# Reading substitutions in a minibinder interface

The starting design is a 76-residue minibinder that sets its sheet, two helices and a loop against a molybdenum cofactor biosynthesis protein F N-terminal domain-containing protein from an unclassified Polaromonas. All structures and outcomes here are computed, not measured.

Target sequence: MTTSTFPASLHGKTLRWTFKDGPTKGMKFEHIFEKDGKVTWRSAGPDAKDHHDSASAAVKVSDDVHVVSYLSKESGYTLTVALNLKTGTATGFASNGKDWVQQSGSFEVLGAKG

Starting design: GKIYRIRYIRRFEIKEDENVNSPGFLEKLGLADEVARRKEEFVKKFGVSEDDVFIVAKTKKEGNFVEVELIYSYED

Computed backbone of the complex, before any changes:
């Protein structure tokens, strides 16, 4: 069992990521990470479907940088992203056993999902 | 408040084993530039901030075909 080091103050809050390059450039995605490793994610928008996954982990790399990773059942890819809380930047990879893509952009922290 | 929404529906032939949910799928179909262009058109048409426009892409795979729905939206 891996104990998450993702900041407890961010559990249950929506992290909205806007990608600035890669295949999803210009799209926004929202992620909610819970202390028990559950994650909900969706495209940002009123018609988006929520996706629920249960295999996530996080580690603190430095005072300002956290790495979070989770397995997306829908895509079959694992997303691993470095979040810089000081600069509001996100950089990472989506990968599986055959392929990978790099994705980078910005994020903002929104309040708890209502 | 105002609600603006435009939907684009596209249909493509694909291999039967195509992963239509992969993060690179829209780029593989050659849609990445269209996604960006449609956002600019939406902004110009409705006079809204680009940062307030949301884009949802939905895929529905039916054998050797995929239907791609691109939904652009704004709500003030």
């Amino acid at each position: 069992m891996t104990t998450s080091t993702f900041p407890a103050s961010l559990h249950g809050k929506t992290l909205r990521w806007t990608f600035k390059d890669g295949p999803t450039k210009g799209m926004k995605f929202e992620h909610i990470f819970e202390k028990d490793g559950k994650v909900t994610w969706r495209s940002a928008g009123p018609d988006a479907k929520d996706h629920h996954d249960s295999a996530s982990a996080a580690v603190k790399v430095s005072d300002d940088v956290h790495v979070v990773s989770y397995l997306s059942k829908e895509s079959g890819y694992t997303l691993t992203v470095a979040l810089n809380l000081k600069t509001g930047t996100a950089t990472g990879f989506a990968s599986n056993g055959k392929d990978w893509v790099q994705q980078s952009g910005s994020f903002e922290v929104l309040g708890a999902k209502g | 408040g105002k609600i603006y929404r435009i939907r684009y529906i596209r249909r493509f032939e694909i291999k039967e084993d195509e992963n239509v949910n992969s993060p690179g799928f829209l780029e593989k179909l050659g849609l990445a530039d269209e996604v960006a262009r449609r956002k600019e058109e939406f902004v110009k048409k409705f006079g809204v901030s680009e940062d307030d426009v949301f884009i949802v892409a939905k895929t529905k795979k039916e054998g050797n075909f995929v239907e791609v729905e691109l939904i652009y939206s704004y709500e003030d």

The binder's sheet covers target residues S43 to D47, with binder F54 also reaching target R16 and K28. The helices meet target P23, M27 and V101, and the loop lies along target E74, S75 and Y77. Each mutant is compared with the parent sequence, the best binder so far.

## A32->V

What does a larger side chain do in helix 2?

Prediction: The mutant is predicted to bind more tightly. Alanine has no lasting contact, whereas valine reaches target P23, probably burying more nonpolar surface. V32 joins the parent sequence.

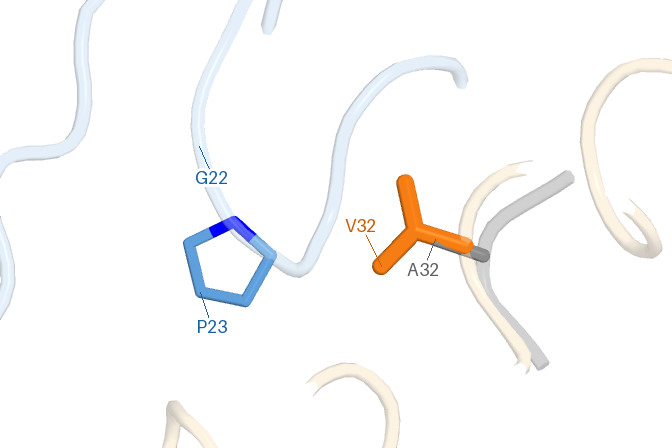
A32->V beside target G22 and P23, with the old side chain gray, the new one orange and target residues blue. Here and below, any dashes link polar atoms that lie close in one sampled model; some don't hold up in repeat predictions, and the text doesn't count them.

## R5->M + V35->Y + I71->V

What follows from changing two sheet residues and placing a ring in helix 2?

Prediction: Predicted affinity decreases sharply. Binder Y35 still touches target M27 and adds hydrogen bonds to the backbone of target P23 and K25. Binder positions 5 and 71 lose faint contacts with target D47, though binder R7 and K58 form salt bridges to it. These contacts leave the drop unexplained.

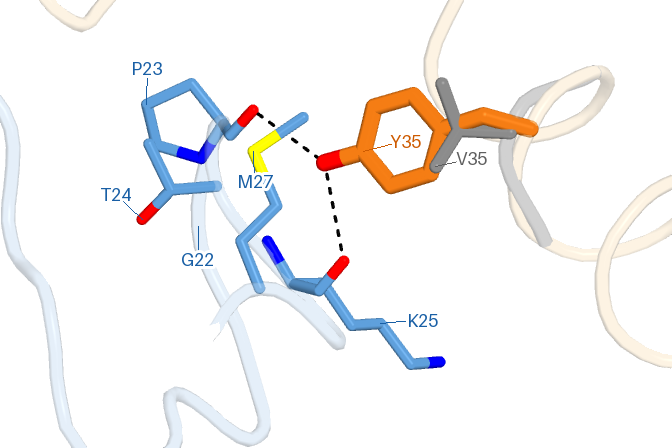
V35->Y beside target P23, K25 and M27.

## L26->W

How does tryptophan fare in helix 1?

Prediction: This mutant is predicted to bind more weakly. Leucine rests against target M27, while tryptophan finds no stable contact, perhaps because its double ring is too large.

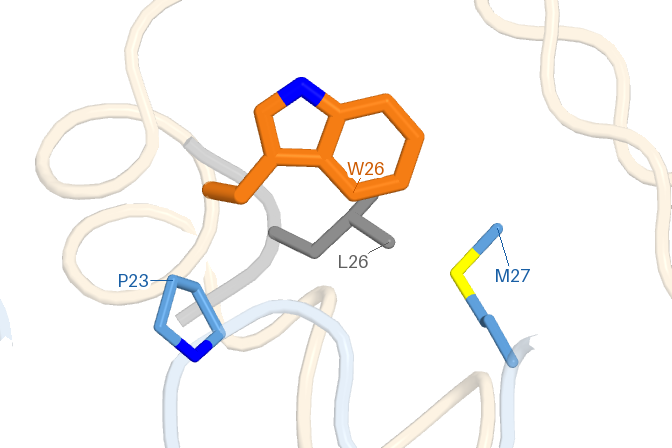
L26->W with target P23 and M27.

## N19->H + F54->Q + K58->Y

What if the loop and strand 2 change together?

Prediction: Much weaker binding is predicted, and the mutant cannot be placed reliably. In the parent sequence, N19 and K58 hydrogen-bond to the backbone of target S75 and D47 respectively, and F54 lies against target R16, K28, A44 and G45. Disturbing any of these could be responsible.

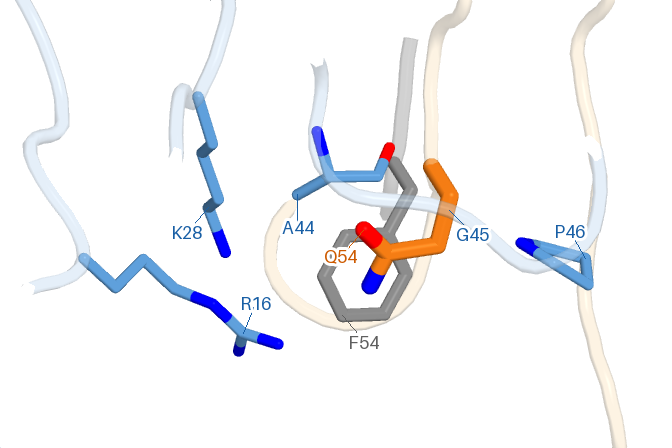
F54->Q among target R16, K28, A44 and G45.

## N21->R + S22->E + E27->M

What happens when the loop gains charges and helix 1 loses one?

Prediction: Predicted affinity decreases greatly, and the binding position becomes uncertain. The original residues touch target E74, Y77 and, faintly, P23. The longer loop side chains may fit poorly, but no substitution can be singled out.

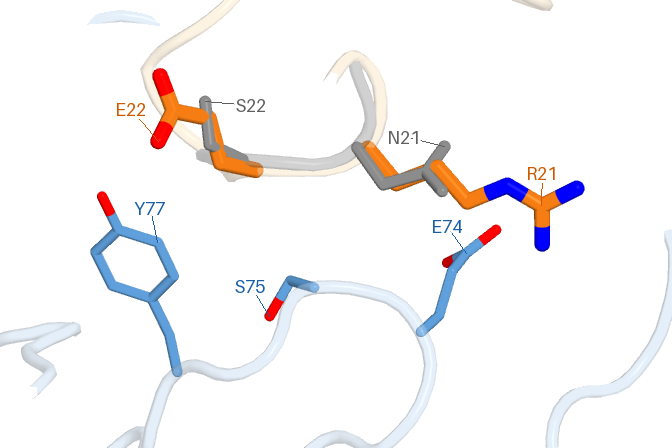
N21->R + S22->E, laid onto the earlier design's pose, near target E74, S75 and Y77.

## G24->L

What does replacing a helix 1 glycine do?

Prediction: Predicted affinity increases. Glycine only grazes target P23 and V101, while leucine settles against both and target D99, plausibly covering a largely nonpolar patch. Binder S22 also gains a hydrogen bond to target Y77. L24 is carried forward.

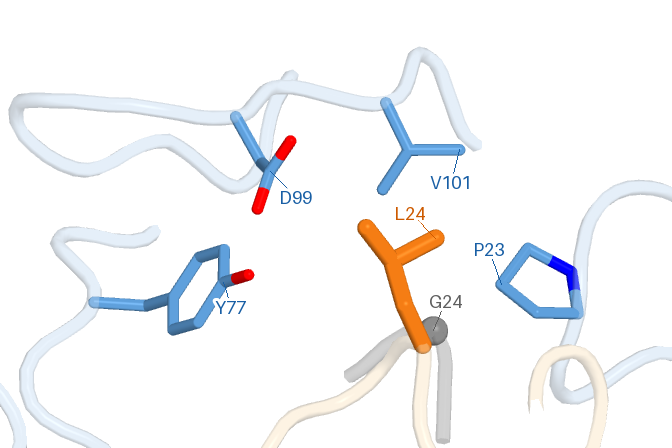
G24->L with target P23, Y77, D99 and V101.

## L26->F + V32->S + V43->A

How do one larger and two smaller helix residues combine?

Prediction: Together they are predicted to bind more tightly. Binder F26 keeps the contact with target M27, and aromatic rings often suit methionine. Binder S32 stays against target P23 and adds a hydrogen bond to its backbone. Binder position 43 has no lasting target contact either way. All three enter the parent sequence, though this mutant cannot apportion the credit.

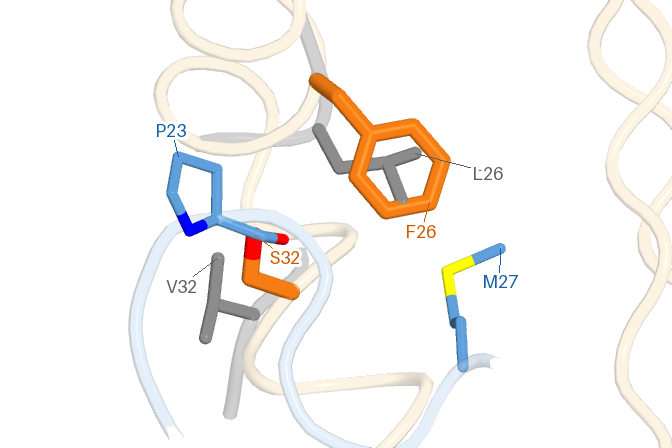
L26->F + V32->S beside target P23 and M27.

## I3->L + N21->D + E27->M

What if a negative charge moves from helix to loop, alongside a strand 1 swap?

Prediction: The mutant is predicted to bind far more weakly. Binder D21 loses asparagine's hydrogen bond to the backbone of target E74 and sits near that residue's negative charge, suggesting repulsion. Binder L3 and M27 retain contact with target P46 and P23 respectively, but binder S32 loses target P23, so the cause may be shared.

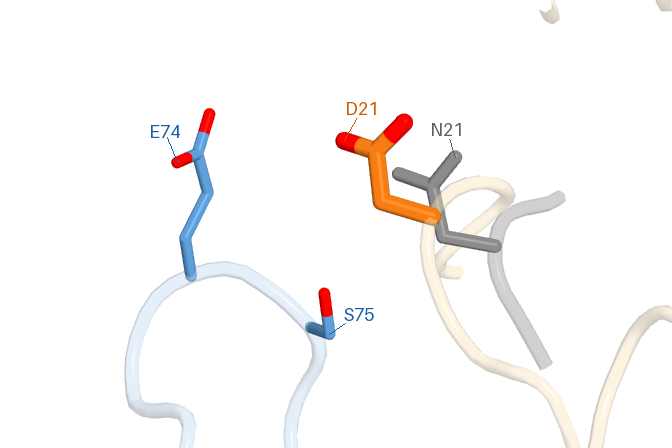
N21->D near target E74 and S75.

## K58->M

How does methionine compare with lysine in strand 2?

Prediction: Predicted affinity decreases steeply. Lysine hydrogen-bonds to the backbone of target D47, whereas methionine merely brushes target D47 and K49. Losing a charged donor beside this acidic loop is a likely cause, and several helix contacts also disappear.

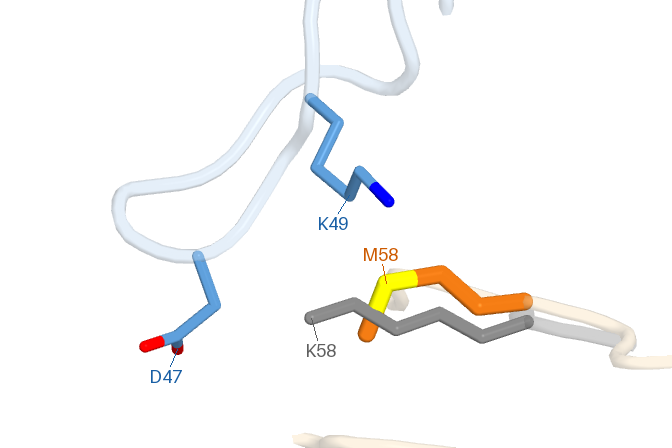
K58->M beside target D47 and K49.

## P23->M

What happens when the binder's helix 1 proline becomes methionine?

Prediction: Weaker binding is predicted. Methionine keeps proline's contacts with target P23 and Y77 and adds target T24, V101 and Q103, so local contacts do not explain the result. Binder D51 loses a backbone hydrogen bond to target K28, and proline's rigidity may also matter.

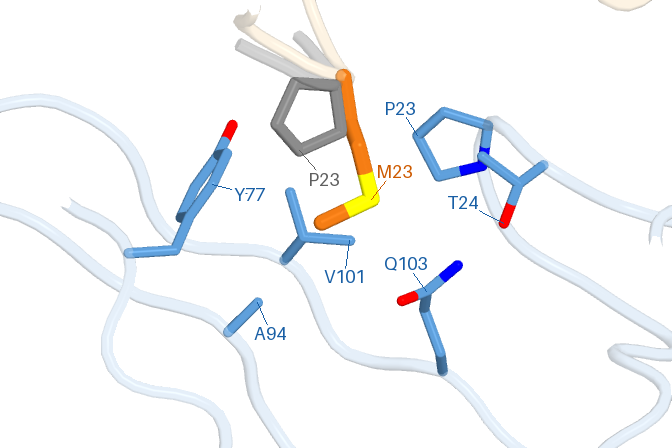
Binder P23->M among target P23, T24, Y77, V101 and Q103.

## F54->I

What does a branched side chain do in place of the strand 2 ring?

Prediction: There is a large decrease in predicted affinity, with no dependable placement on the target. Phenylalanine spans target R16, K28, A44 and G45. Isoleucine is also hydrophobic, so the ring's flat shape and reach probably count.

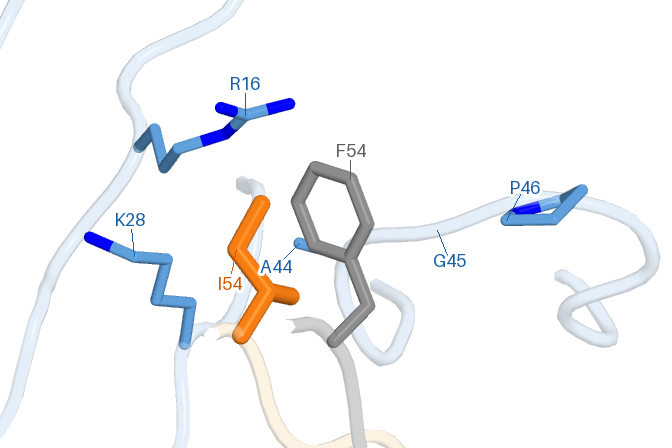
F54->I among target R16, K28, A44 and G45.

## L24->N

How does a polar residue of similar size compare with leucine?

Prediction: It is predicted to bind much more weakly. Asparagine still touches target V101 and hydrogen-bonds to target D99, but binder S22 and S32 lose their hydrogen bonds to the target. The new bond may not repay the cost of taking an amide out of water.

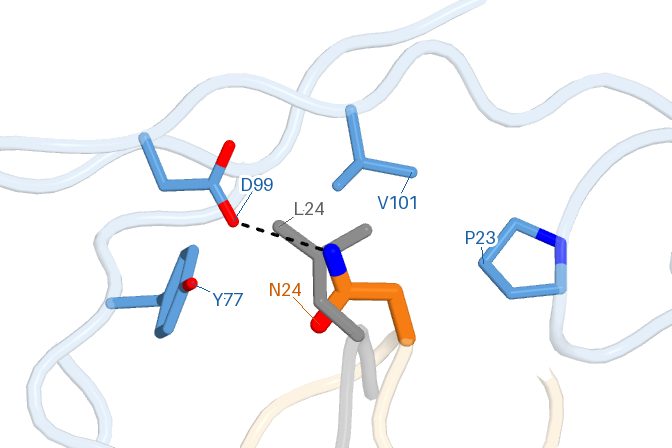
L24->N with target P23, Y77, D99 and V101.

## F26->L

What if binder position 26 alone returns to leucine?

Prediction: Predicted affinity decreases. Phenylalanine rests on target M27, while leucine only skims target M27 and P23. This isolates a contribution from binder F26. Since tryptophan trails leucine in an earlier parent sequence, fit seems to matter more than bulk.

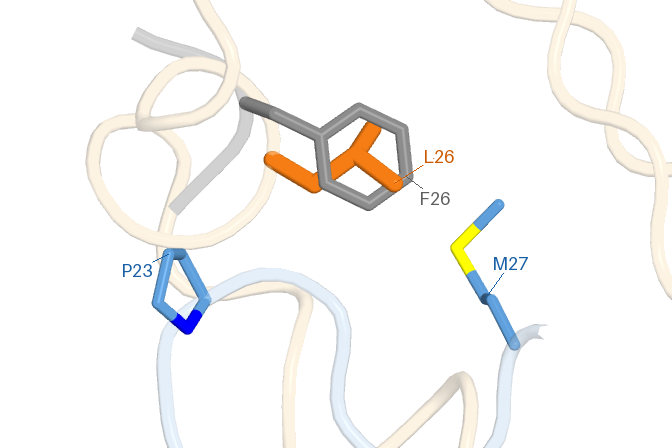
F26->L beside target P23 and M27.

## P23->V + V56->M + I71->K

What comes of replacing the proline and lengthening two sheet residues?

Prediction: Binding is predicted to be far weaker. Binder K71 forms a salt bridge with target D47, but binder K58 loses its hydrogen bond there, possibly through competition. Binder V23 trades target Y77 for T24, and binder M56 trades target A48 for S43. Any of these shifts could contribute.

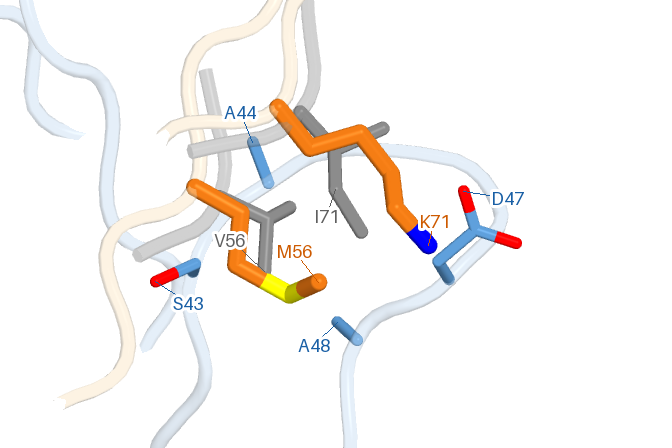
V56->M + I71->K near target S43, A44, D47 and A48.

## N21->T + L24->F + F54->W

How do two bulkier aromatics and a loop threonine fare?

Prediction: Predicted affinity decreases markedly. Binder W54 exchanges target K28 for P46, binder F24 exchanges target D99 for P23 and Y77, and binder T21 hydrogen-bonds to the backbone of target E74 and S75. All remain engaged, so the contacts give no clear cause.

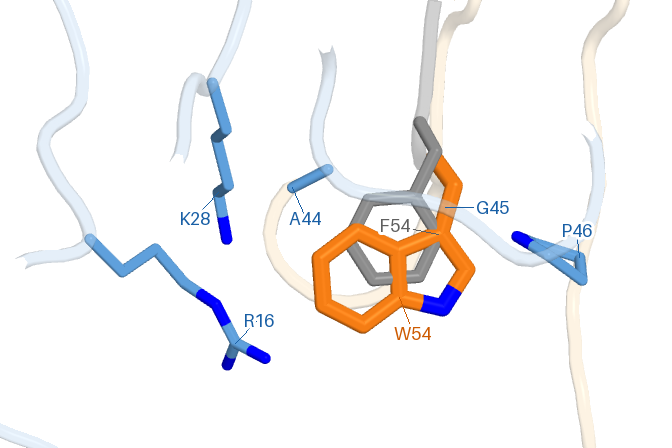
F54->W among target R16, K28, A44, G45 and P46.

## R5->N + S22->F + K58->H

What if two basic residues change and the loop gains a ring?

Prediction: This mutant is predicted to bind much more weakly. Binder N5 lacks arginine's salt bridge to target D47, although binder H58 keeps the bond to that residue's backbone. Binder F22 leaves target Y77 for T24 and F29, and the binder loop loses its hydrogen bonds to target E74, S75 and Y77. Both lost charge and a displaced loop may contribute.

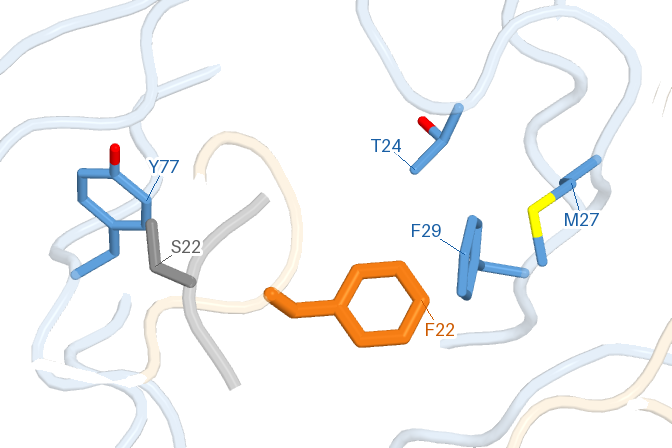
S22->F with target T24, M27, F29 and Y77.

## G24->L + L26->F + A32->S + V43->A

These substitutions give the best design, predicted to bind far more tightly than the start.

Final sequence: GKIYRIRYIRRFEIKEDENVNSPLFFEKLGLSDEVARRKEEFAKKFGVSEDDVFIVAKTKKEGNFVEVELIYSYED

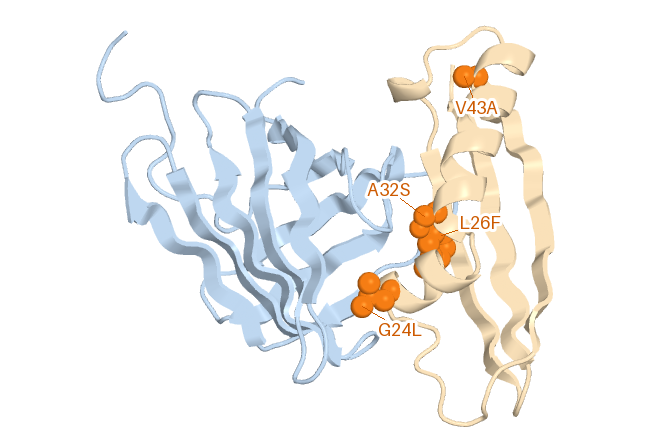
The whole final complex, with the target pale blue, the binder pale orange and side chains that differ from the start as orange spheres.

## What this target wants

On the binder's sheet, the predictions favor phenylalanine at 54 against target R16, K28, A44 and G45, and lysine at 58 bonding to the backbone of target D47. In helix 1 they favor proline at 23 by target Y77, nonpolar leucine at 24 over target V101, and phenylalanine at 26 on target M27.

At binder position 32, they favor a small side chain that reaches target P23. Combined substitutions suggest, less firmly, keeping binder R5 by target D47 and the neutral, polar binder residues N19, N21 and S22 along target E74, S75 and Y77.

The predictions argue against isoleucine at binder position 54, methionine at 23 or 58, asparagine at 24, tryptophan at 26 and, tentatively, a negative charge beside target E74. Extra contacts alone do not ensure higher predicted affinity, especially when existing hydrogen bonds are lost.